# Mutating a minibinder against a plant syntaxin-domain protein

The target was a Syntaxin 6/10/61 N-terminal domain-containing protein from rosids.

Target sequence: MLVANSFDLWRKDAFFSAAEEVQGSADIMESAYRAWLRERRERSNPEELNELCRELQTALGTAKWQLEELEKAIRLSYRHLGDDNRATRHRQFISAIESQISQVEADLRESNIE

Starting minibinder, 65 residues: MSERELEEMIAGSRADLEEIERIIESGELSPEDEEIARRYVRIIRGAIRRLERALRRERRRRRRR

Modelled complex:
């Protein structure tokens, strides 16, 4: 079996550079989220808490927007091709990022911030 | 997502990771293709890590019920 042929489908998938950007934005969001959680728990500086919240909301918005753009591009490409291993791989990635975003959104909601 | 759905997605992502790692280990990829493959490895590992965190959260939620 030729390994080069088995990699061709991976190589042709333009998904990965957008996915890298989404993961980078999700990492920035996670860092801001952990900083916000720490300050919320310690309650040491109300001005710092407000600044961290604004930074978190900005990072969350960026991650959500990039994921939505990725989802739109992927859905359009699948309308005419049907299901395959590529579609499954993309869905797994999207679900991973969605789970991370949902956790941040849930905590913001419980703190009465949207 | 349910615990079962998360477990299935993790298993699928691990299978993809094993496939890409096997392709890299073959030594048959050009330098350009090997770079692309290594980027995929990072993406898949990041997704697995996130799904595993979600699974741990789901398991904690179910234990409290």
């Amino acid at each position: 079996m030729l390994v080069a042929n088995s990699f061709d489908l991976w190589r042709k998938d333009a998904f990965f550079s957008a996915a890298e950007e989404v993961q980078g934005s999700a990492d920035i969001m996670e860092s801001a989220y952990r900083a916000w959680l720490r300050e919320r728990r310690e309650r040491s500086n109300p001005e710092e808490l407000n600044e961290l919240c604004r930074e978190l909301q900005t990072a969350l918005g960026t991650a959500k927007w990039q994921l939505e753009e990725l989802e739109k591009a992927i859905r359009l490409s699948y309308r005419h091709l049907g299901d395959d291993n590529r579609a499954t791989r993309h869905r797994q990635f999207i679900s991973a990022i969605e789970s991370q975003i949902s956790q941040v959104e849930a905590d913001l909601r419980e703190s009465n911030i949207e | 997502m349910s615990e079962r759905e998360l477990e299935e997605m993790i298993a699928g992502s691990r299978a993809d990771l094993e496939e890409i790692e096997r392709i890299i280990e073959s030594g048959e990829l050009s330098p350009e293709d090997e770079e692309i493959a290594r980027r995929y490895v990072r993406i898949i590992r990041g997704a697995i890590r996130r799904l595993e965190r979600a699974l741990r959260r789901e398991r904690r939620r179910r234990r409290r019920r």

Every structure and binding outcome here is a computed prediction, and none was measured in the lab.

## The helical faces at Trp10 and Gln92 of the target

Swapping in Tyr40Glu left the design a far weaker predicted binder than the starting sequence, which remained the incumbent, or best design so far. Tyr40, on the binder's second helix, had rested against the target's Trp10 and Phe16 and hydrogen-bonded to Asp13 and the Trp10 backbone. With glutamate, no reliable bound arrangement emerged. A negative charge was probably unwelcome among aromatic rings and beside an aspartate.

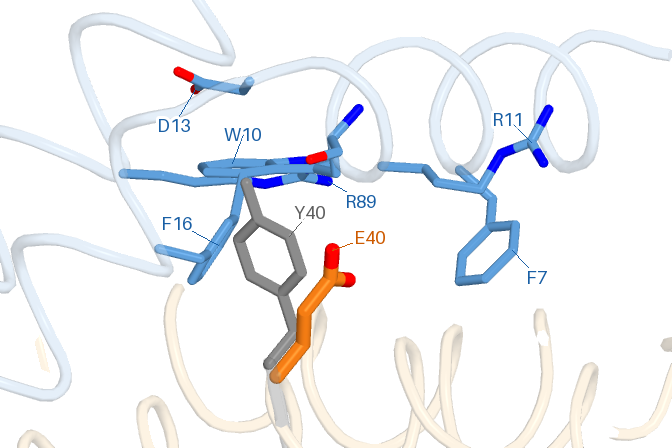
Tyr40Glu, with the old side chain in gray, the new one in orange, and target residues including Trp10, Asp13 and Phe16 in blue. Throughout, dashed lines are the polar contacts of just the one model drawn; the text goes by what most predictions agree on, which may be fewer bonds.

In the Met9Tyr design, modelled binding was much weaker than in the incumbent. Met9, on the binder's first helix, had lain against the target's Gln92 and Ser95, whereas the tyrosine version could not be placed on the target with confidence. A rigid ring may not have fitted where a slender, flexible chain did.

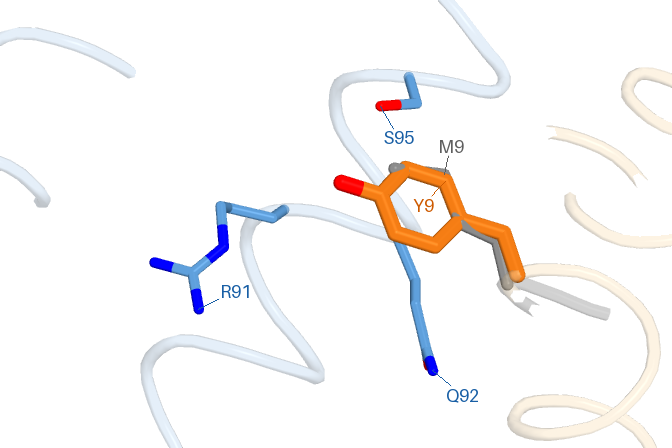
Met9Tyr beside the target's Arg91, Gln92 and Ser95.

Met9Gln, set against the incumbent, was a weaker predicted binder. Glutamine still touched the target's Gln92 but lost Ser95. It is close to methionine in length and much more polar, which suggests that the site valued a greasy surface as well as reach.

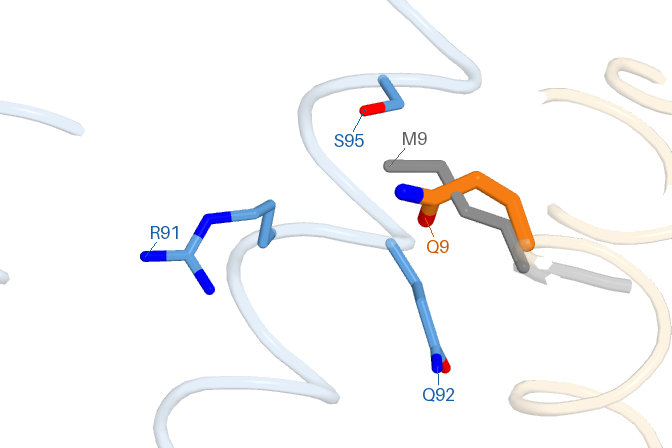
Met9Gln with target residues Arg91, Gln92 and Ser95.

The computed outcome for Leu51Met was strongly negative for binding. Leu51, on the binder's second helix, had sat against the target's Ala96, and the mutant gave no trustworthy complex. Both side chains are hydrophobic, so leucine's branched shape may have mattered, though there were no new contacts to confirm it.

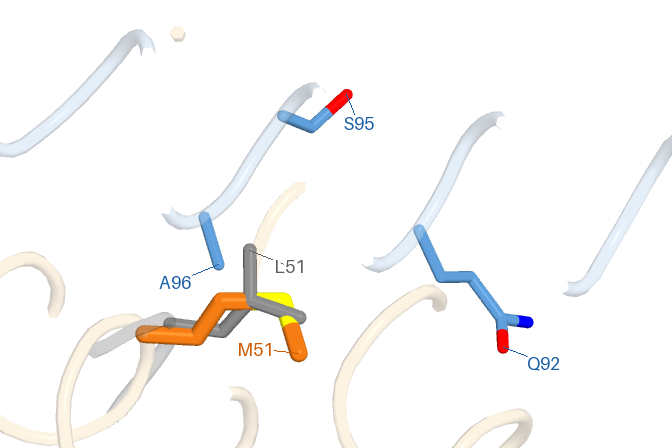
Leu51Met near the target's Gln92, Ser95 and Ala96.

## Around the target's N-terminal segment

For Ser26Asn/Glu28Gln, the predicted verdict was neutral, and the incumbent stayed. The binder's Ser26, at the end of the first helix, and Glu28, in the following loop, had both touched the target's Val3. Neither replacement held a steady contact, and the binder's Ile23 also let go of Val3. That edge of the interface apparently contributed little.

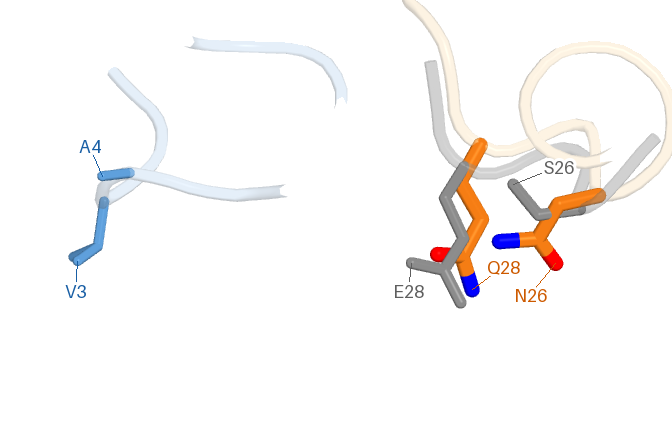
Ser26Asn/Glu28Gln near the target's Val3 and Ala4.

Asp33Glu/Tyr40Asn yielded a binder predicted to be about equal to the incumbent, and was not kept. On the binder's second helix, Glu33 preserved aspartate's contact with the target's Phe7 and its salt bridge to Arg11. Asn40 touched only the target's Phe16, giving up Trp10 and the tyrosine's hydrogen bonds, while the binder's Asp16 gained a salt bridge to the target's Arg89. Position 40 seemed to tolerate a neutral amide better than a charge, although the accompanying changes may have compensated.

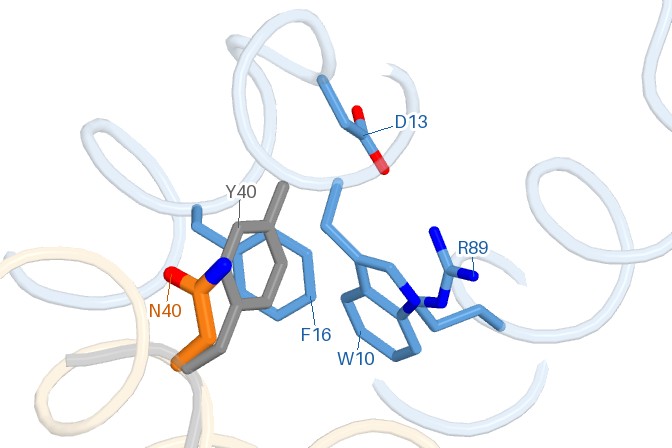
Tyr40Asn among the target's Trp10, Asp13, Phe16 and Arg89.

Introducing Glu28Tyr/Ala37Asp left predicted binding about the same, so the incumbent held. The binder's Tyr28 lost the loop contact with the target's Val3, and position 37, on the second helix, traded contact with the target's Phe7 for a salt bridge to Arg11. The binder's Asp16 and Glu19 came away from the target's Trp10, with Asp16 again pairing with Arg89 on the target. The gains and losses may have cancelled.

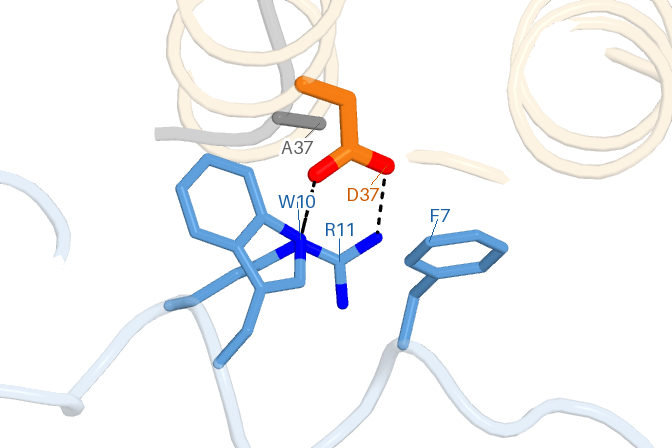
Ala37Asp beside the target's Phe7, Trp10 and Arg11.

## Opposite the target's Gln92 and Ser95

With Ser13Leu/Arg49Tyr, the modelled association was far weaker than the incumbent's. On the binder's first helix, Leu13 replaced a hydrogen bond to the target's Gln92 with simple packing. On the second, Arg49 had had no steady partner, and tyrosine only grazed the target's Arg34. Contacts with the target's Ser95 and Trp10 also fell away. Losing the serine hydroxyl is a plausible cause, but the two mutations were not separated.

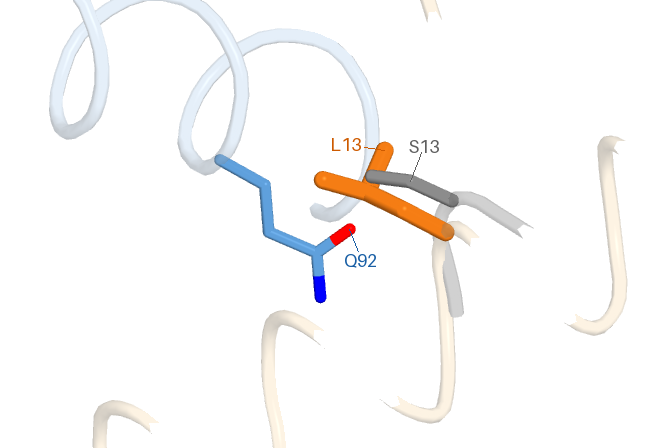
Ser13Leu opposite the target's Gln92.

Compared with the incumbent, Gly12Gln was predicted to bind more weakly. Gly12, on the binder's first helix, had scarcely reached the target's Gln92, and glutamine formed a hydrogen bond to it. The contacts do not explain the decline, a reminder that an added hydrogen bond need not improve a design.

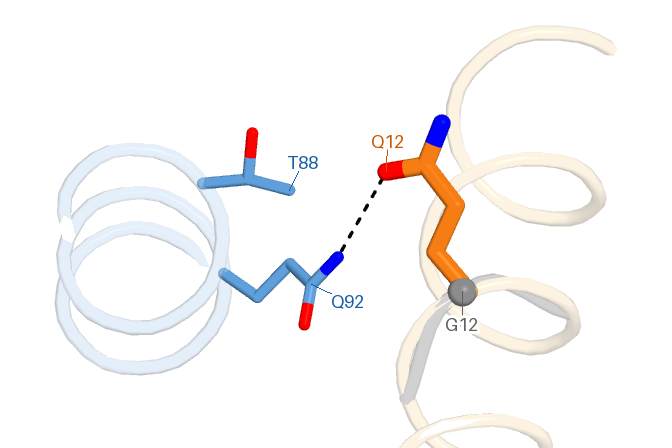
Gly12Gln with the target's Thr88 and Gln92.

Met9Glu came out strongly negative for computed binding. Glutamate stayed against the target's Gln92 and replaced methionine's packing against Ser95 with a hydrogen bond. Farther off, the binder's Ile36 and Arg39 lost the target's Phe16. Stripping water from a carboxylate is costly, which may be why it fared even worse than the similarly shaped glutamine.

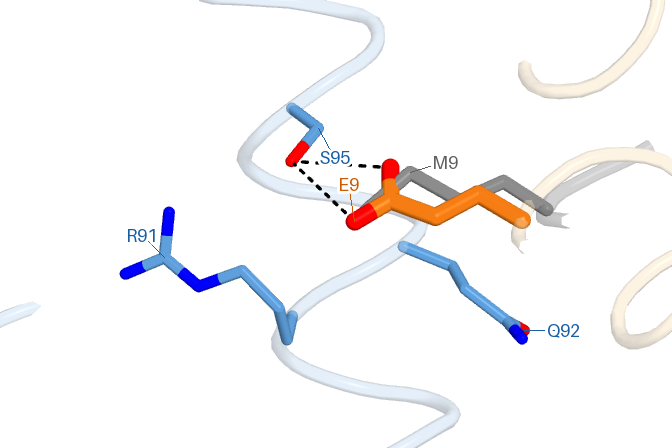
Met9Glu facing the target's Arg91, Gln92 and Ser95.

## The target's Phe7, Trp10 and Phe16

The predicted verdict on Leu29Arg/Ala54Arg was strongly destabilizing for the complex. In the binder's loop, Arg29 kept leucine's contact with the target's Phe7 and added Ala4. On the second helix, Arg54 leaned on the target's Ser99, which alanine had only brushed. Meanwhile the binder's Met1 lost the target's Ser95, and contacts with the target's Trp10 thinned. The long, charged side chains may have shifted the binder, but neither can be blamed alone.

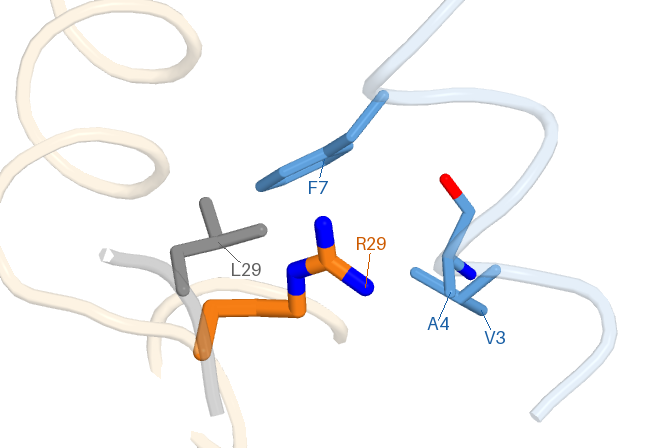
Leu29Arg near the target's Val3, Ala4 and Phe7.

Ile20Leu/Tyr40Phe yielded a tighter predicted binder and became the new incumbent. On the binder's first helix, Leu20 covered the target's Phe7 and Trp10, as isoleucine had. Phe40 gave up the tyrosine's hydrogen bonds but now met the target's Phe7 as well as Trp10 and Phe16. A better nonpolar fit against these rings is a reasonable inference, with the credit belonging to the pair. The salt bridge from the binder's Asp16 to the target's Arg89 appeared too, but it had also turned up in neutral and much poorer designs.

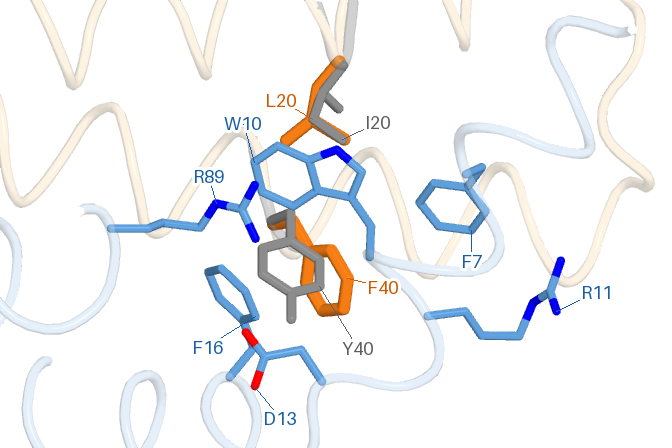
Ile20Leu/Tyr40Phe with target residues including Phe7, Trp10, Asp13 and Phe16.

## The target's polar surfaces near Gln92 and Glu30

Adding Met9Ser/Arg57Ser to the new incumbent left it a far weaker predicted binder. Ser9 hardly reached the target's Gln92 and lost Ser95. Arg57, late in the binder's second helix, had packed against and hydrogen-bonded to the target's Gln103, and had also bonded to the Ser99 backbone. Serine there only skimmed Gln103. Both replacements were probably too short, though their separate costs are unknown.

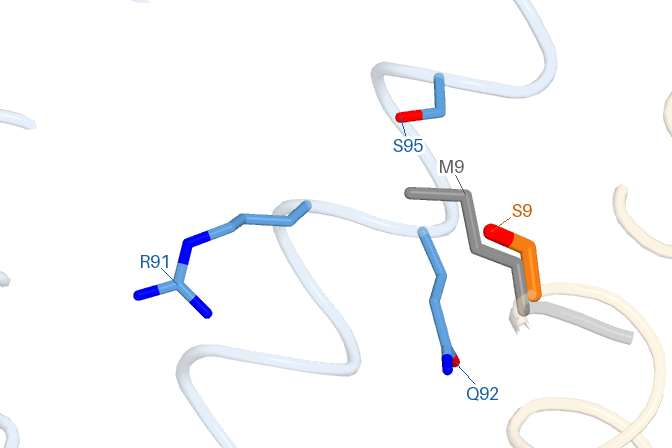
Met9Ser alongside the target's Arg91, Gln92 and Ser95.

In the Ser13Ala design, expected binding was weaker than in the incumbent. Alanine is serine without the hydroxyl, and the hydrogen bond to the target's Gln92 gave way to a glancing contact. This lone mutation offered cleaner evidence than the earlier leucine pair that the hydroxyl was useful.

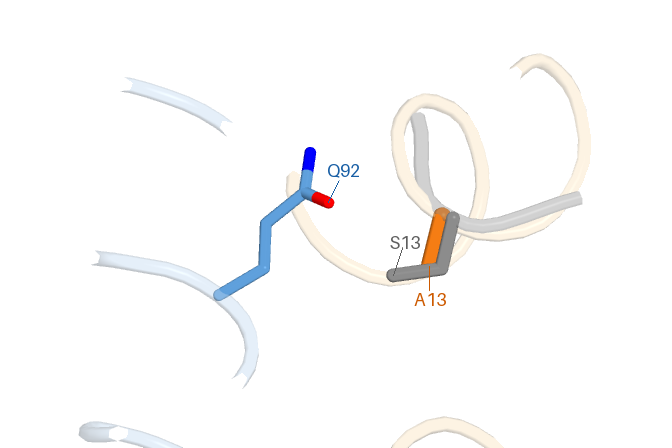
Ser13Ala next to the target's Gln92.

Arg53Glu, set against the incumbent, was a stronger predicted binder and took its place, joining Leu20 and Phe40. Arg53, on the binder's second helix, had no steady target contact in the outgoing incumbent, though in the starting design it had sat near the target's similarly charged Arg34. Glu53 itself lay close to the target's Glu30, hardly a favorable pairing.

The benefit may have been indirect. One helical turn away, the binder's Arg49 gained salt bridges to the target's Asp27 and Glu30, despite also approaching Arg34. Reversing a charge in this arginine-rich stretch perhaps helped its neighbor settle onto the acidic patch.

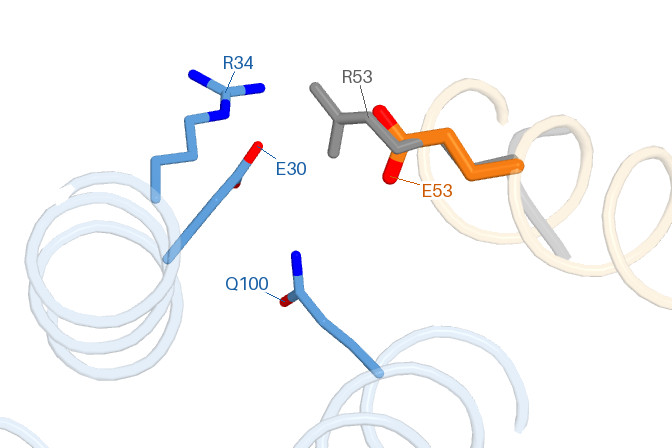
Arg53Glu with the target's Glu30, Arg34 and Gln100.

## From the target's Phe93 across to Arg11

For Met9Glu/Ile43Ala, the computed effect on binding was strongly negative. Ile43, on the binder's second helix, had nestled against the target's Phe16, Glu20 and Phe93, and Met9 against its Gln92 and Ser95. The double mutant had no dependable placement on the target. Alanine could have left a gap, but Met9Glu had already been very damaging alone, so this said little about position 43.

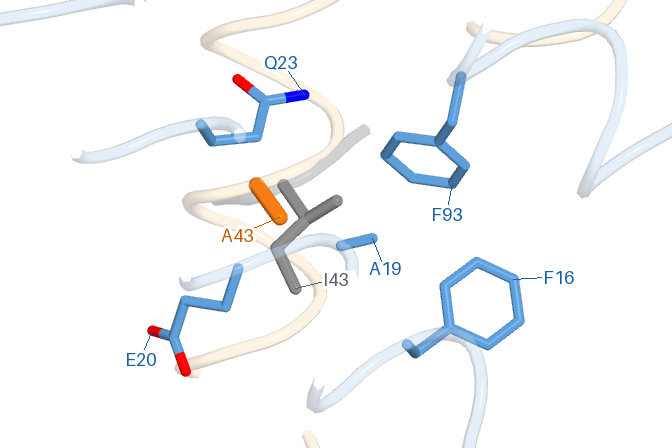
Ile43Ala among target residues including Phe16, Glu20 and Phe93.

Leu20Ala/Ile36Val was predicted to be highly destabilizing for binding. The binder's Ala20 kept the target's Trp10 but no longer reached Phe7, while Val36, on the second helix, retained Phe7 and added the target's Arg11. The binder's Asp16 and Glu19 also lost Trp10, although a similar loss had been tolerated earlier. Trimming both side chains probably left the aromatic patch poorly covered, and a new salt bridge from the binder's Arg42 to the target's Glu20 did not rescue the design.

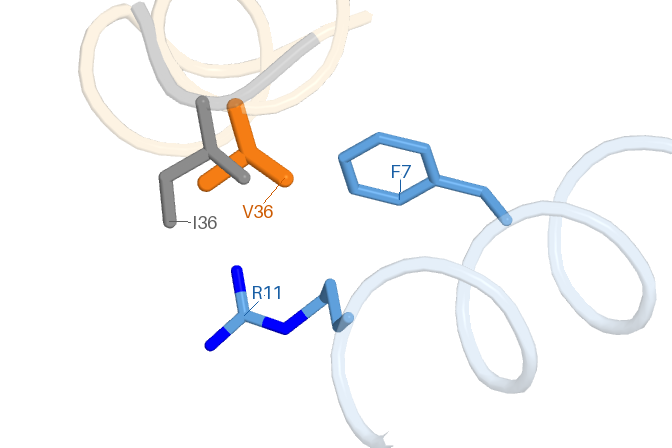
Ile36Val beside the target's Phe7 and Arg11.

Asp33Lys, applied to the incumbent, yielded a looser predicted binder. Aspartate had formed a salt bridge with the target's Arg11. Lysine stayed against the target's Phe7 and found a new partner in Asp8, but brought a positive charge close to Arg11. Since glutamate had preserved the original bridge in a neutral design, this position seemed to prefer an acid.

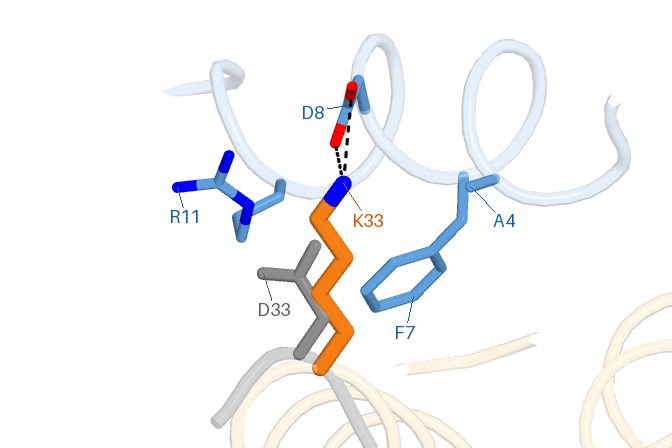
Asp33Lys with target residues including Phe7, Asp8 and Arg11.

## The whole interface

The best design overall was Ile20Leu/Tyr40Phe/Arg53Glu. It was predicted to bind better than the starting sequence, and its interface was modelled with confidence.

Final sequence: MSERELEEMIAGSRADLEELERIIESGELSPEDEEIARRFVRIIRGAIRRLEEALRRERRRRRRR

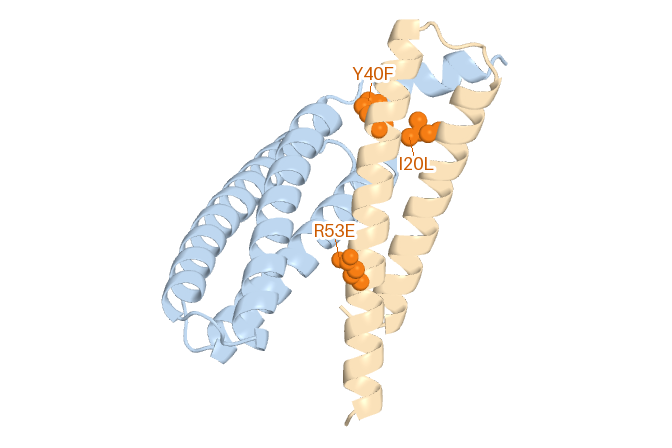
The final complex, with the target in pale blue, the binder in pale orange and the Ile20Leu/Tyr40Phe/Arg53Glu side chains as orange spheres.

The predictions favored full hydrophobic cover for the target's Phe7, Trp10 and Phe16. The binder's Leu20 and Phe40 supplied it together, surrounded by Ile23, Leu29, Ile36, Ile43 and Ile44. Across from the target's Gln92, Ser95 and Ala96, the preferences were narrow: flexible, nonpolar methionine at binder position 9, a small hydroxyl at 13 and branched leucine at 51.

Around that core, the predictions favored complementary charges, with an acid at binder position 33 facing the target's Arg11, and arginines at 49 and 50 facing its Asp27 and Glu30. Glutamate did better than arginine at binder position 53, while the contacts from positions 26 and 28 to the target's Val3 appeared dispensable.

The binder changes to avoid, by these predictions, were a negative charge at 40, a positive one at 33, polar or aromatic replacements at 9, glutamine at 12, arginines at both 29 and 54, and shrinking 20 and 36 together. A new hydrogen bond or salt bridge was not, by itself, a reliable sign of a better design.